Researcher: The target is a nuclear transport factor 2 family protein from Methanocorpusculum.

Target sequence: MPLSTQTKDQILTLLKKVETCARQGSFAGSEKIIAPDAVLFAPGIEQRGREQFSLKPLVFERSEVKGEGVIAWVSGECTSDGKPGRFSAVLRGTGHAWELVLLHIA

Starting binder: MSERGRERERERERELEEAAREIKELLLEIVEAVGGSELVYEFVENLAKQIRAPAIKKAAHGILKILEKKIEEKKRRQ

This is the structural model for those sequences.
Amino acid sequence: MPLSTQTKDQILTLLKKVETCARQGSFAGSEKIIAPDAVLFAPGIEQRGREQFSLKPLVFERSEVKGEGVIAWVSGECTSDGKPGRFSAVLRGTGHAWELVLLHIA
Amino acid sequence: MSERGRERERERERELEEAAREIKELLLEIVEAVGGSELVYEFVENLAKQIRAPAIKKAAHGILKILEKKIEEKKRRQ
Repeated sequence: MPLSTQTKDQILTLLKKVETCARQGSFAGSEKIIAPDAVLFAPGIEQRGREQFSLKPLVFERSEVKGEGVIAWVSGECTSDGKPGRFSAVLRGTGHAWELVLLHIA
Repeated sequence: MSERGRERERERERELEEAAREIKELLLEIVEAVGGSELVYEFVENLAKQIRAPAIKKAAHGILKILEKKIEEKKRRQ
């Protein structure tokens, strides 16, 4: 089943919150949007655990959101530390909300 | 079973196959960029447990096989 427009909007809003956390340099208070055991991959970075995340300022420029069941995946273009690049993300449904479980900055 | 019901089933099968390809491509991109990583393996293993659709679960297990080879290759270089 394709994701509803409402669900895609929820996920895009979640990604904007991730941008805010990265811009602030802190993921404190992100427990509603990022799984505690989420993983981050970026050049030179392999981290597990929401509290361990270390991200440069990030802007998701173009995102294509897809999903099946309780799993959603996003791919697209981003700007990381002022440099254009690509990203991928995986999210898990938790009932009435979604949470990020993987973020990859290529 | 009605013809409408059969068409709905065929459409869902096509959707699941497309989803399986998309997830596989996303995971392969990560694997190629990261290499043999036990964190990626654990993530994909946990993801495969959450997936109910057989086509998508099979794709995740295929990625696990690729990761096993890359992790073993990494260990031999250490």

Modeller: All structures and binding outcomes here are predictions from computer-built interfaces, not measurements.

Researcher: The first round is Ile23Ala, in the binder's first helix, where isoleucine rests against target Trp73. True or false: this variant would outperform the starting design.

Modeller: False, it is predicted to underperform. No reliable pose emerges, but alanine is probably too short to cover the tryptophan ring.

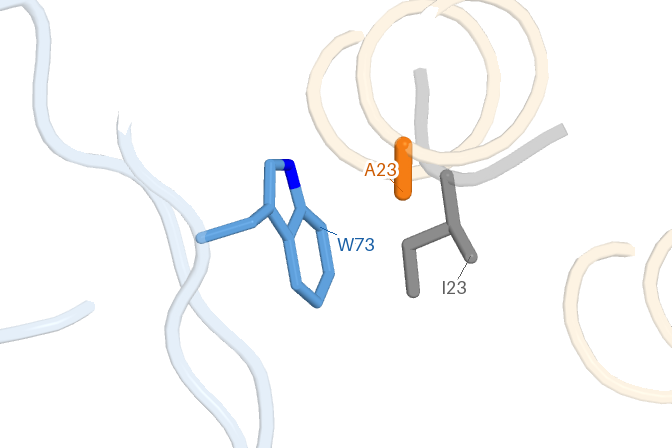
Ile23Ala beside target Trp73, with the old side chain gray, the new one orange and target residues blue. The close-ups each come from a single predicted structure, whose polar contacts are dashed; a bond that most other predictions lack is treated as absent in the text.

Researcher: Binder Leu26 touches target Trp73 and Ser88, Val34 touches target Phe41 and Glu46, and Val40 also meets Phe41. Suppose Leu26Ser, Val34Tyr and Val40Asn were introduced. What would happen to binding?

Modeller: It is predicted to weaken greatly, and the pose is uncertain. Two polar replacements may remove hydrophobic contact while tyrosine crowds the site, but their effects cannot be separated.

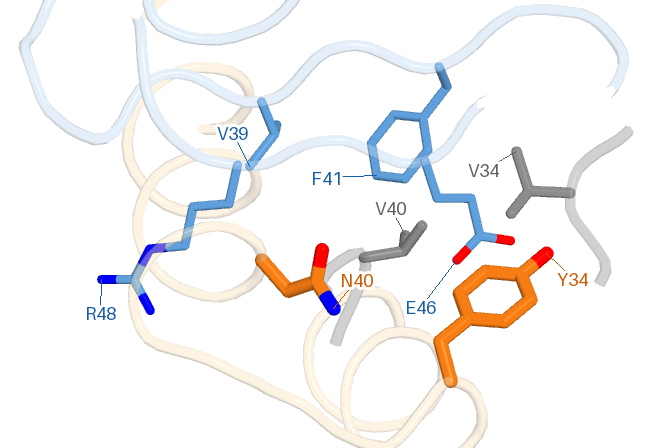
Val34Tyr and Val40Asn, laid onto the earlier pose, near target Phe41 and Glu46.

Researcher: Binder Ala19 and Glu22 touch target Trp73, Glu22 also forms a salt bridge with target Lys66, and Val34 meets target Phe41 and Glu46. I need a binder at least as good as the running best. Does Ala19Leu with Glu22Ser and Val34Ile clear that bar?

Modeller: No, it is predicted to fall short. Added bulk or a lost charge pair could be responsible, though there is no dependable pose to check.

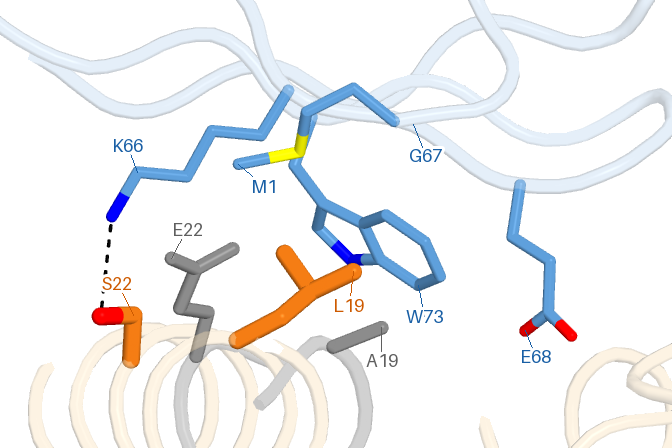
Ala19Leu and Glu22Ser near target Lys66, Glu68 and Trp73.

Researcher: Phe43, in the binder's second helix, lies against target Val39, Val90, Val101 and Leu102. True or false: Phe43Met would outperform the running best.

Modeller: True, by a large predicted margin, and it becomes the running best. Methionine keeps Val101 and Leu102, while other contacts shift, with binder Ile51 reaching target Ile71. In this setting, a flexible side chain may let the helices settle better onto the target's strands.

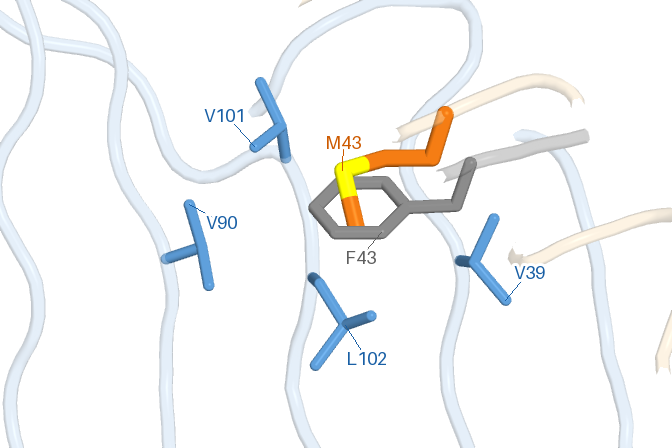
Phe43Met among target Val39, Val90, Val101 and Leu102.

Researcher: Suppose Ala19Leu alone were added, where alanine touches target Trp73. How would binding respond?

Modeller: It is expected to weaken sharply. No trustworthy pose results, but leucine may not fit among its present neighbours.

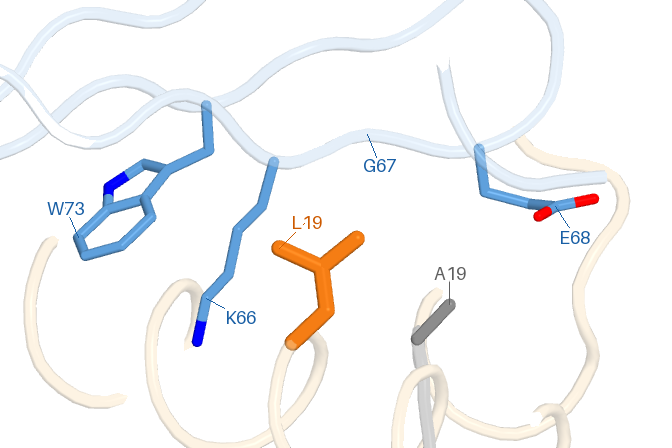
Ala19Leu near target Lys66, Glu68 and Trp73.

Researcher: Binder Ala19, Glu22 and Ile23 all touch target Trp73, with Glu22 also paired to target Lys66. Does combining Ala19Leu, Glu22Ser and Ile23Leu at least match the running best?

Modeller: Yes, it is predicted to surpass it, so all three carry forward. Both leucines contact Trp73, Leu19 also reaches target Glu68, and Ser22 hydrogen-bonds to Trp73. Since Ala19Leu alone fares badly, the neighbouring changes probably help accommodate it.

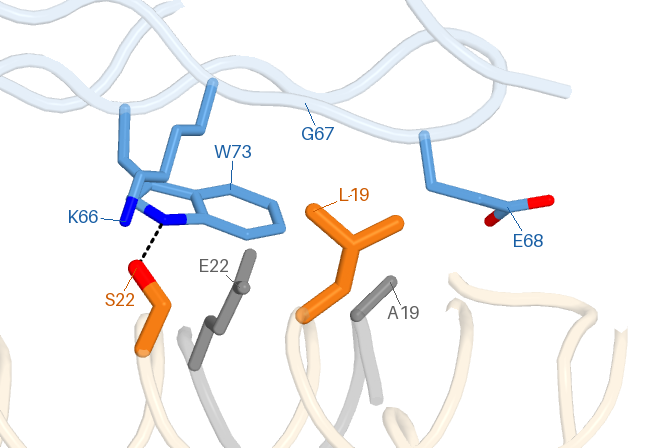
Ala19Leu and Glu22Ser beside target Lys66, Glu68 and Trp73.

Researcher: Ala53, in a binder loop, only grazes target Glu68. True or false: Ala53Tyr would outperform the running best.

Modeller: False, it is predicted to underperform badly. Tyrosine does lie against Glu68, so the contacts do not explain the loss. Perhaps the loop accommodates a large ring poorly.

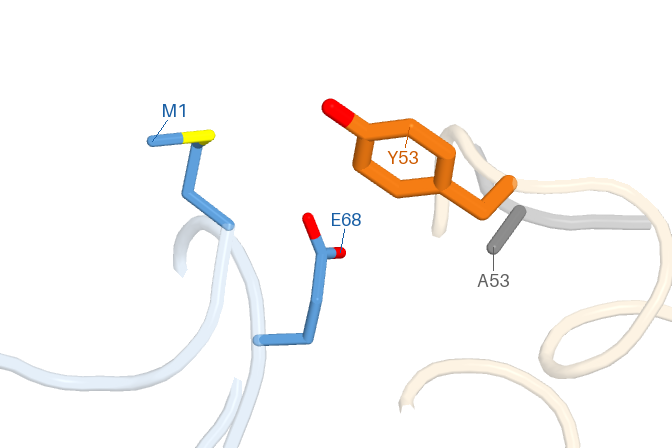
Ala53Tyr near target Met1 and Glu68.

Researcher: Ile56, in the binder's third helix, leans on target Glu68. Suppose Ile56Gln were introduced. What would happen?

Modeller: Predicted binding drops steeply. Glutamine still touches Glu68, while binder Ile30 trades target His104 for Leu102. A branched hydrocarbon may pack here better than a polar amide.

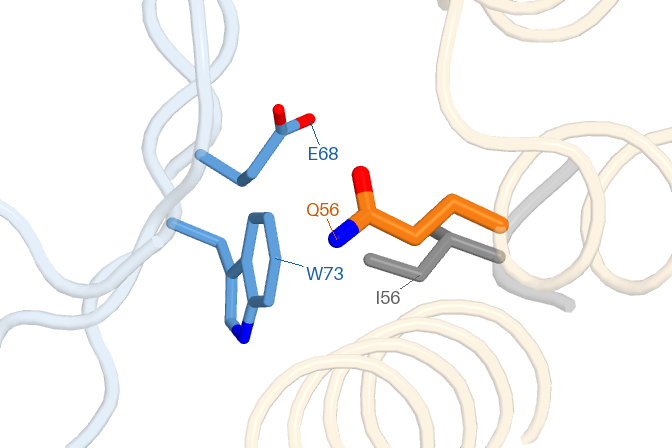
Ile56Gln near target Glu68 and Trp73.

Researcher: Arg52, in a binder loop, has no lasting contact with the target. Is the Arg52Glu variant at least as good as the running best?

Modeller: No, it falls far short in the prediction. Glutamate makes no lasting contact either, so direct contacts offer no explanation. Reversing the charge might disturb the loop or longer-range electrostatics.

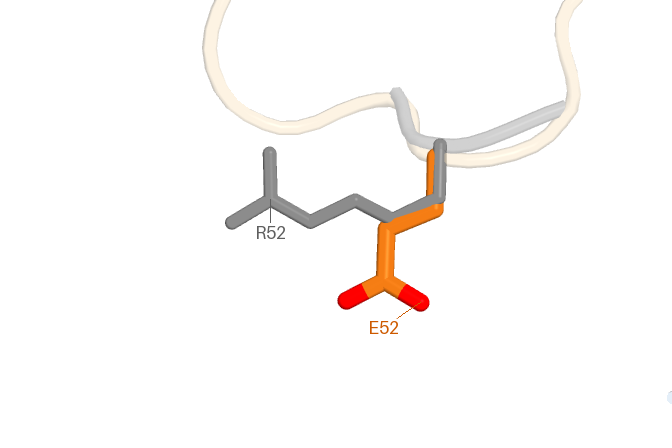
Arg52Glu, with no target residue close enough to draw.

Researcher: Binder Val34 sits against target Phe41. True or false: Val34Thr would outperform the running best.

Modeller: False, the two are predicted to tie, and valine stays. Threonine keeps the Phe41 contact, probably because its branched shape resembles valine's.

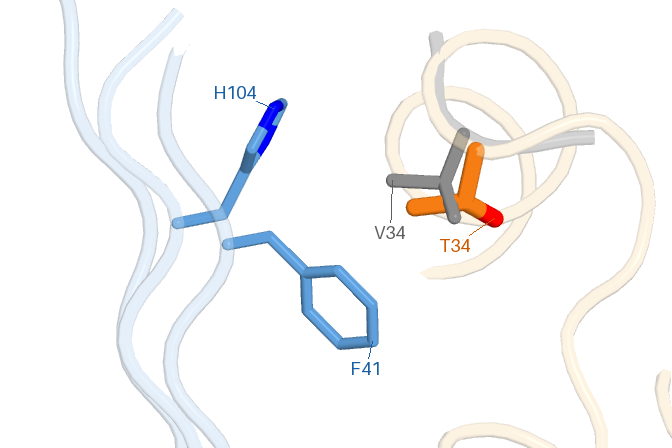
Val34Thr near target Phe41 and His104.

Researcher: Val40, in the binder's second helix, also touches target Phe41. Suppose Val40Leu were introduced. What would binding do?

Modeller: It is predicted to improve greatly, making this the running best. Leucine retains Phe41, and binder Leu39, Met43 and Gln50 gain contacts with target Phe41, Val39 and Arg92, respectively. The longer side chain may seat the whole helix more snugly.

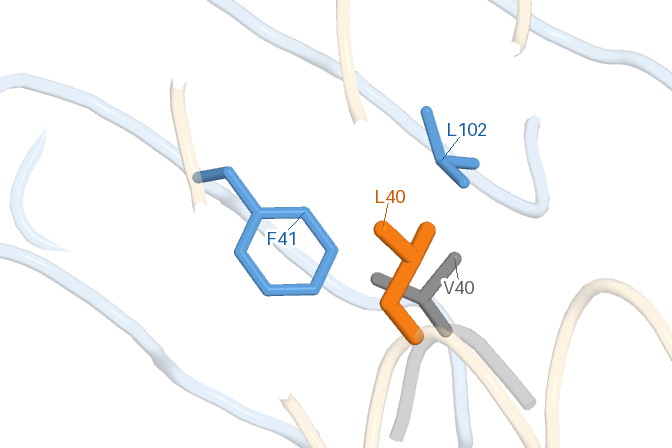
Val40Leu near target Phe41 and Leu102.

Researcher: Binder Leu16 brushes target Glu68, Leu26 touches target Trp73 and Ser88, and Leu40 meets target Phe41. I need to equal the running best or better. Does Leu16Pro with Leu26Tyr and Leu40Gly clear that bar?

Modeller: No, it is predicted to miss by a wide margin. Tyr26 spreads across the target's strands and hydrogen-bonds to the backbone of their Val74 and Ala89, but Pro16 has no stable contact and Gly40 scarcely reaches Phe41. Proline and glycine both tend to destabilize helices, which may outweigh anything tyrosine adds.

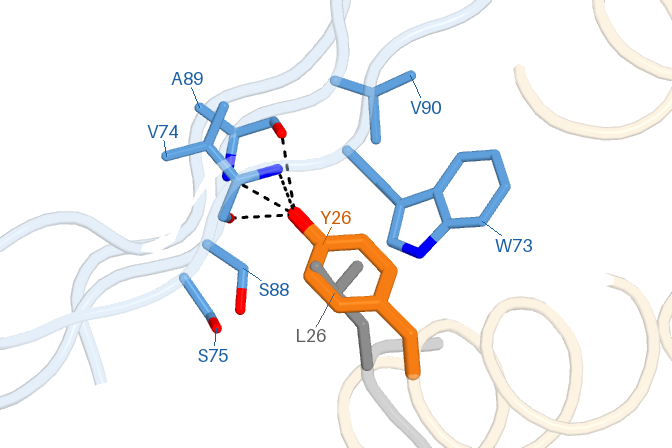
Leu26Tyr near target Trp73, Val74, Ser88 and Ala89.

Researcher: Glu29, in the binder's first helix, forms a salt bridge with target Arg86. True or false: Glu29Asp would outperform the running best.

Modeller: False, the prediction is about level, so glutamate stays. The shorter aspartate loses the bridge, suggesting that this pairing contributes little.

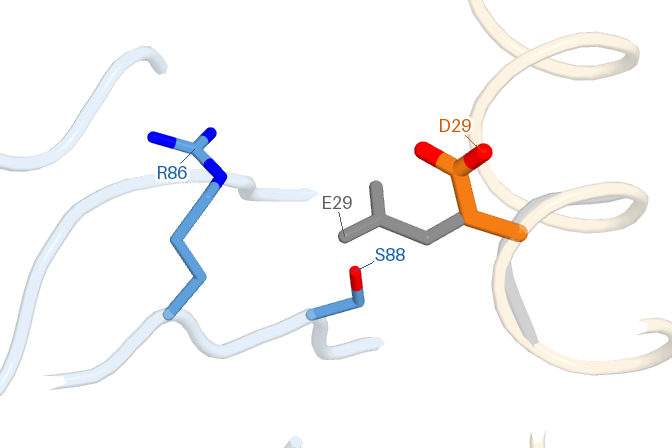
Glu29Asp near target Arg86 and Ser88.

Researcher: Binder Leu23 rests on target Trp73. Suppose Leu23Glu were introduced. What would happen to binding?

Modeller: It is expected to weaken. Glutamate still touches Trp73, but holding a charge against the ring probably costs favorable interactions with water.

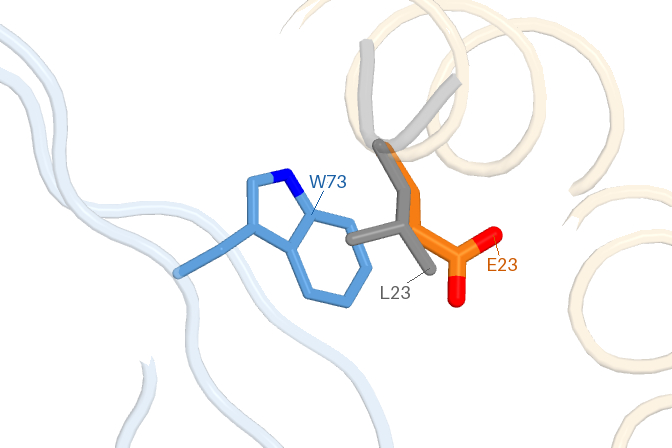
Leu23Glu beside target Trp73.

Researcher: Leu47, in the binder's second helix, contacts target Ile71 and Val90. Does Leu47Gln meet the standard of the running best?

Modeller: Yes, it is predicted to match it, though leucine stays. Glutamine touches target Val101 instead, and binder Ile51 picks up Ile71, which may compensate.

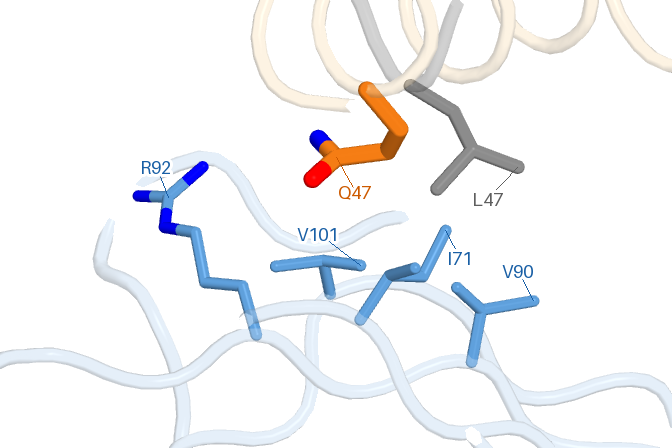
Leu47Gln near target Ile71, Val90, Arg92 and Val101.

Researcher: Binder Ser22 touches target Lys66 and hydrogen-bonds to Trp73, Leu40 meets target Phe41, and Met43 meets target Val39 and Leu102. True or false: Ser22Asp with Leu40Phe and Met43Phe would outperform the running best.

Modeller: False, they are predicted to tie, so none is kept. Asp22 retains the hydrogen bond and adds a salt bridge to Lys66. Phe40 adds target Leu102 and Phe43 adds target Val90 and Val101, but binder Ile30, Leu47 and Gln50 lose contacts. Gains and losses may cancel, and the effect of Phe43 may depend on its neighbours.

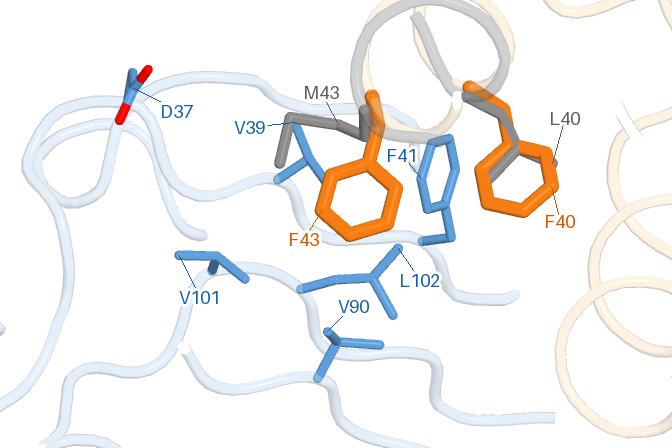
Met43Phe and Leu40Phe near target Val39, Phe41, Val90, Val101 and Leu102.

Researcher: Which design is best overall?

Modeller: The one carrying Ala19Leu, Glu22Ser, Ile23Leu, Val40Leu and Phe43Met. Its interface is confidently modelled, and it is predicted to bind far better than the start.

Its sequence: MSERGRERERERERELEELARSLKELLLEIVEAVGGSELLYEMVENLAKQIRAPAIKKAAHGILKILEKKIEEKKRRQ

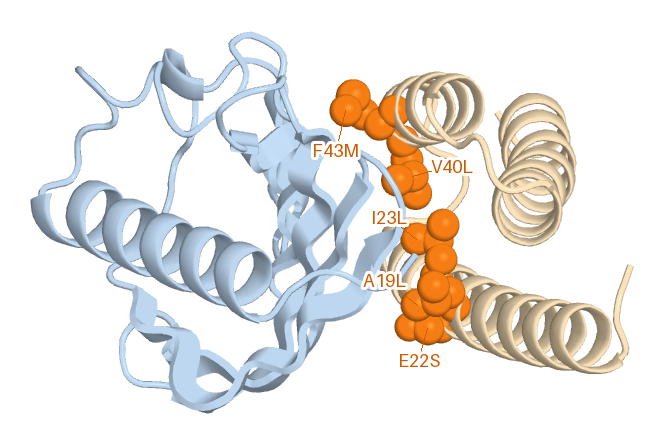
The whole complex, with the target pale blue, the binder pale orange and side chains that differ from the start as orange spheres.

Researcher: What does this target want from a binder?

Modeller: The predictions favor hydrophobic coverage of its strands, especially around two aromatic residues. At target Trp73, they favor binder leucines at 19, 23 and 26 with a small hydrogen-bonding residue at 22, and Leu19 appears to need suitable neighbours. At target Phe41, they favor leucine over valine at binder position 40, alongside Leu39 and either valine or threonine at 34. Flexible binder Met43 suits the patch at target Val39 and Leu102, and nonpolar binder Ile56 suits the area by target Glu68 and Trp73.

Binder positions 29 and 47 look more forgiving, accepting aspartate and glutamine, respectively. The predictions disfavor alanine or glutamate at 23, glutamine at 56, and a reversed charge at 52 or tyrosine at 53 in the loop. Combinations that put polar or helix-breaking residues in place of contacting hydrophobic ones also fare poorly, and extra contacts alone do not ensure better predicted binding.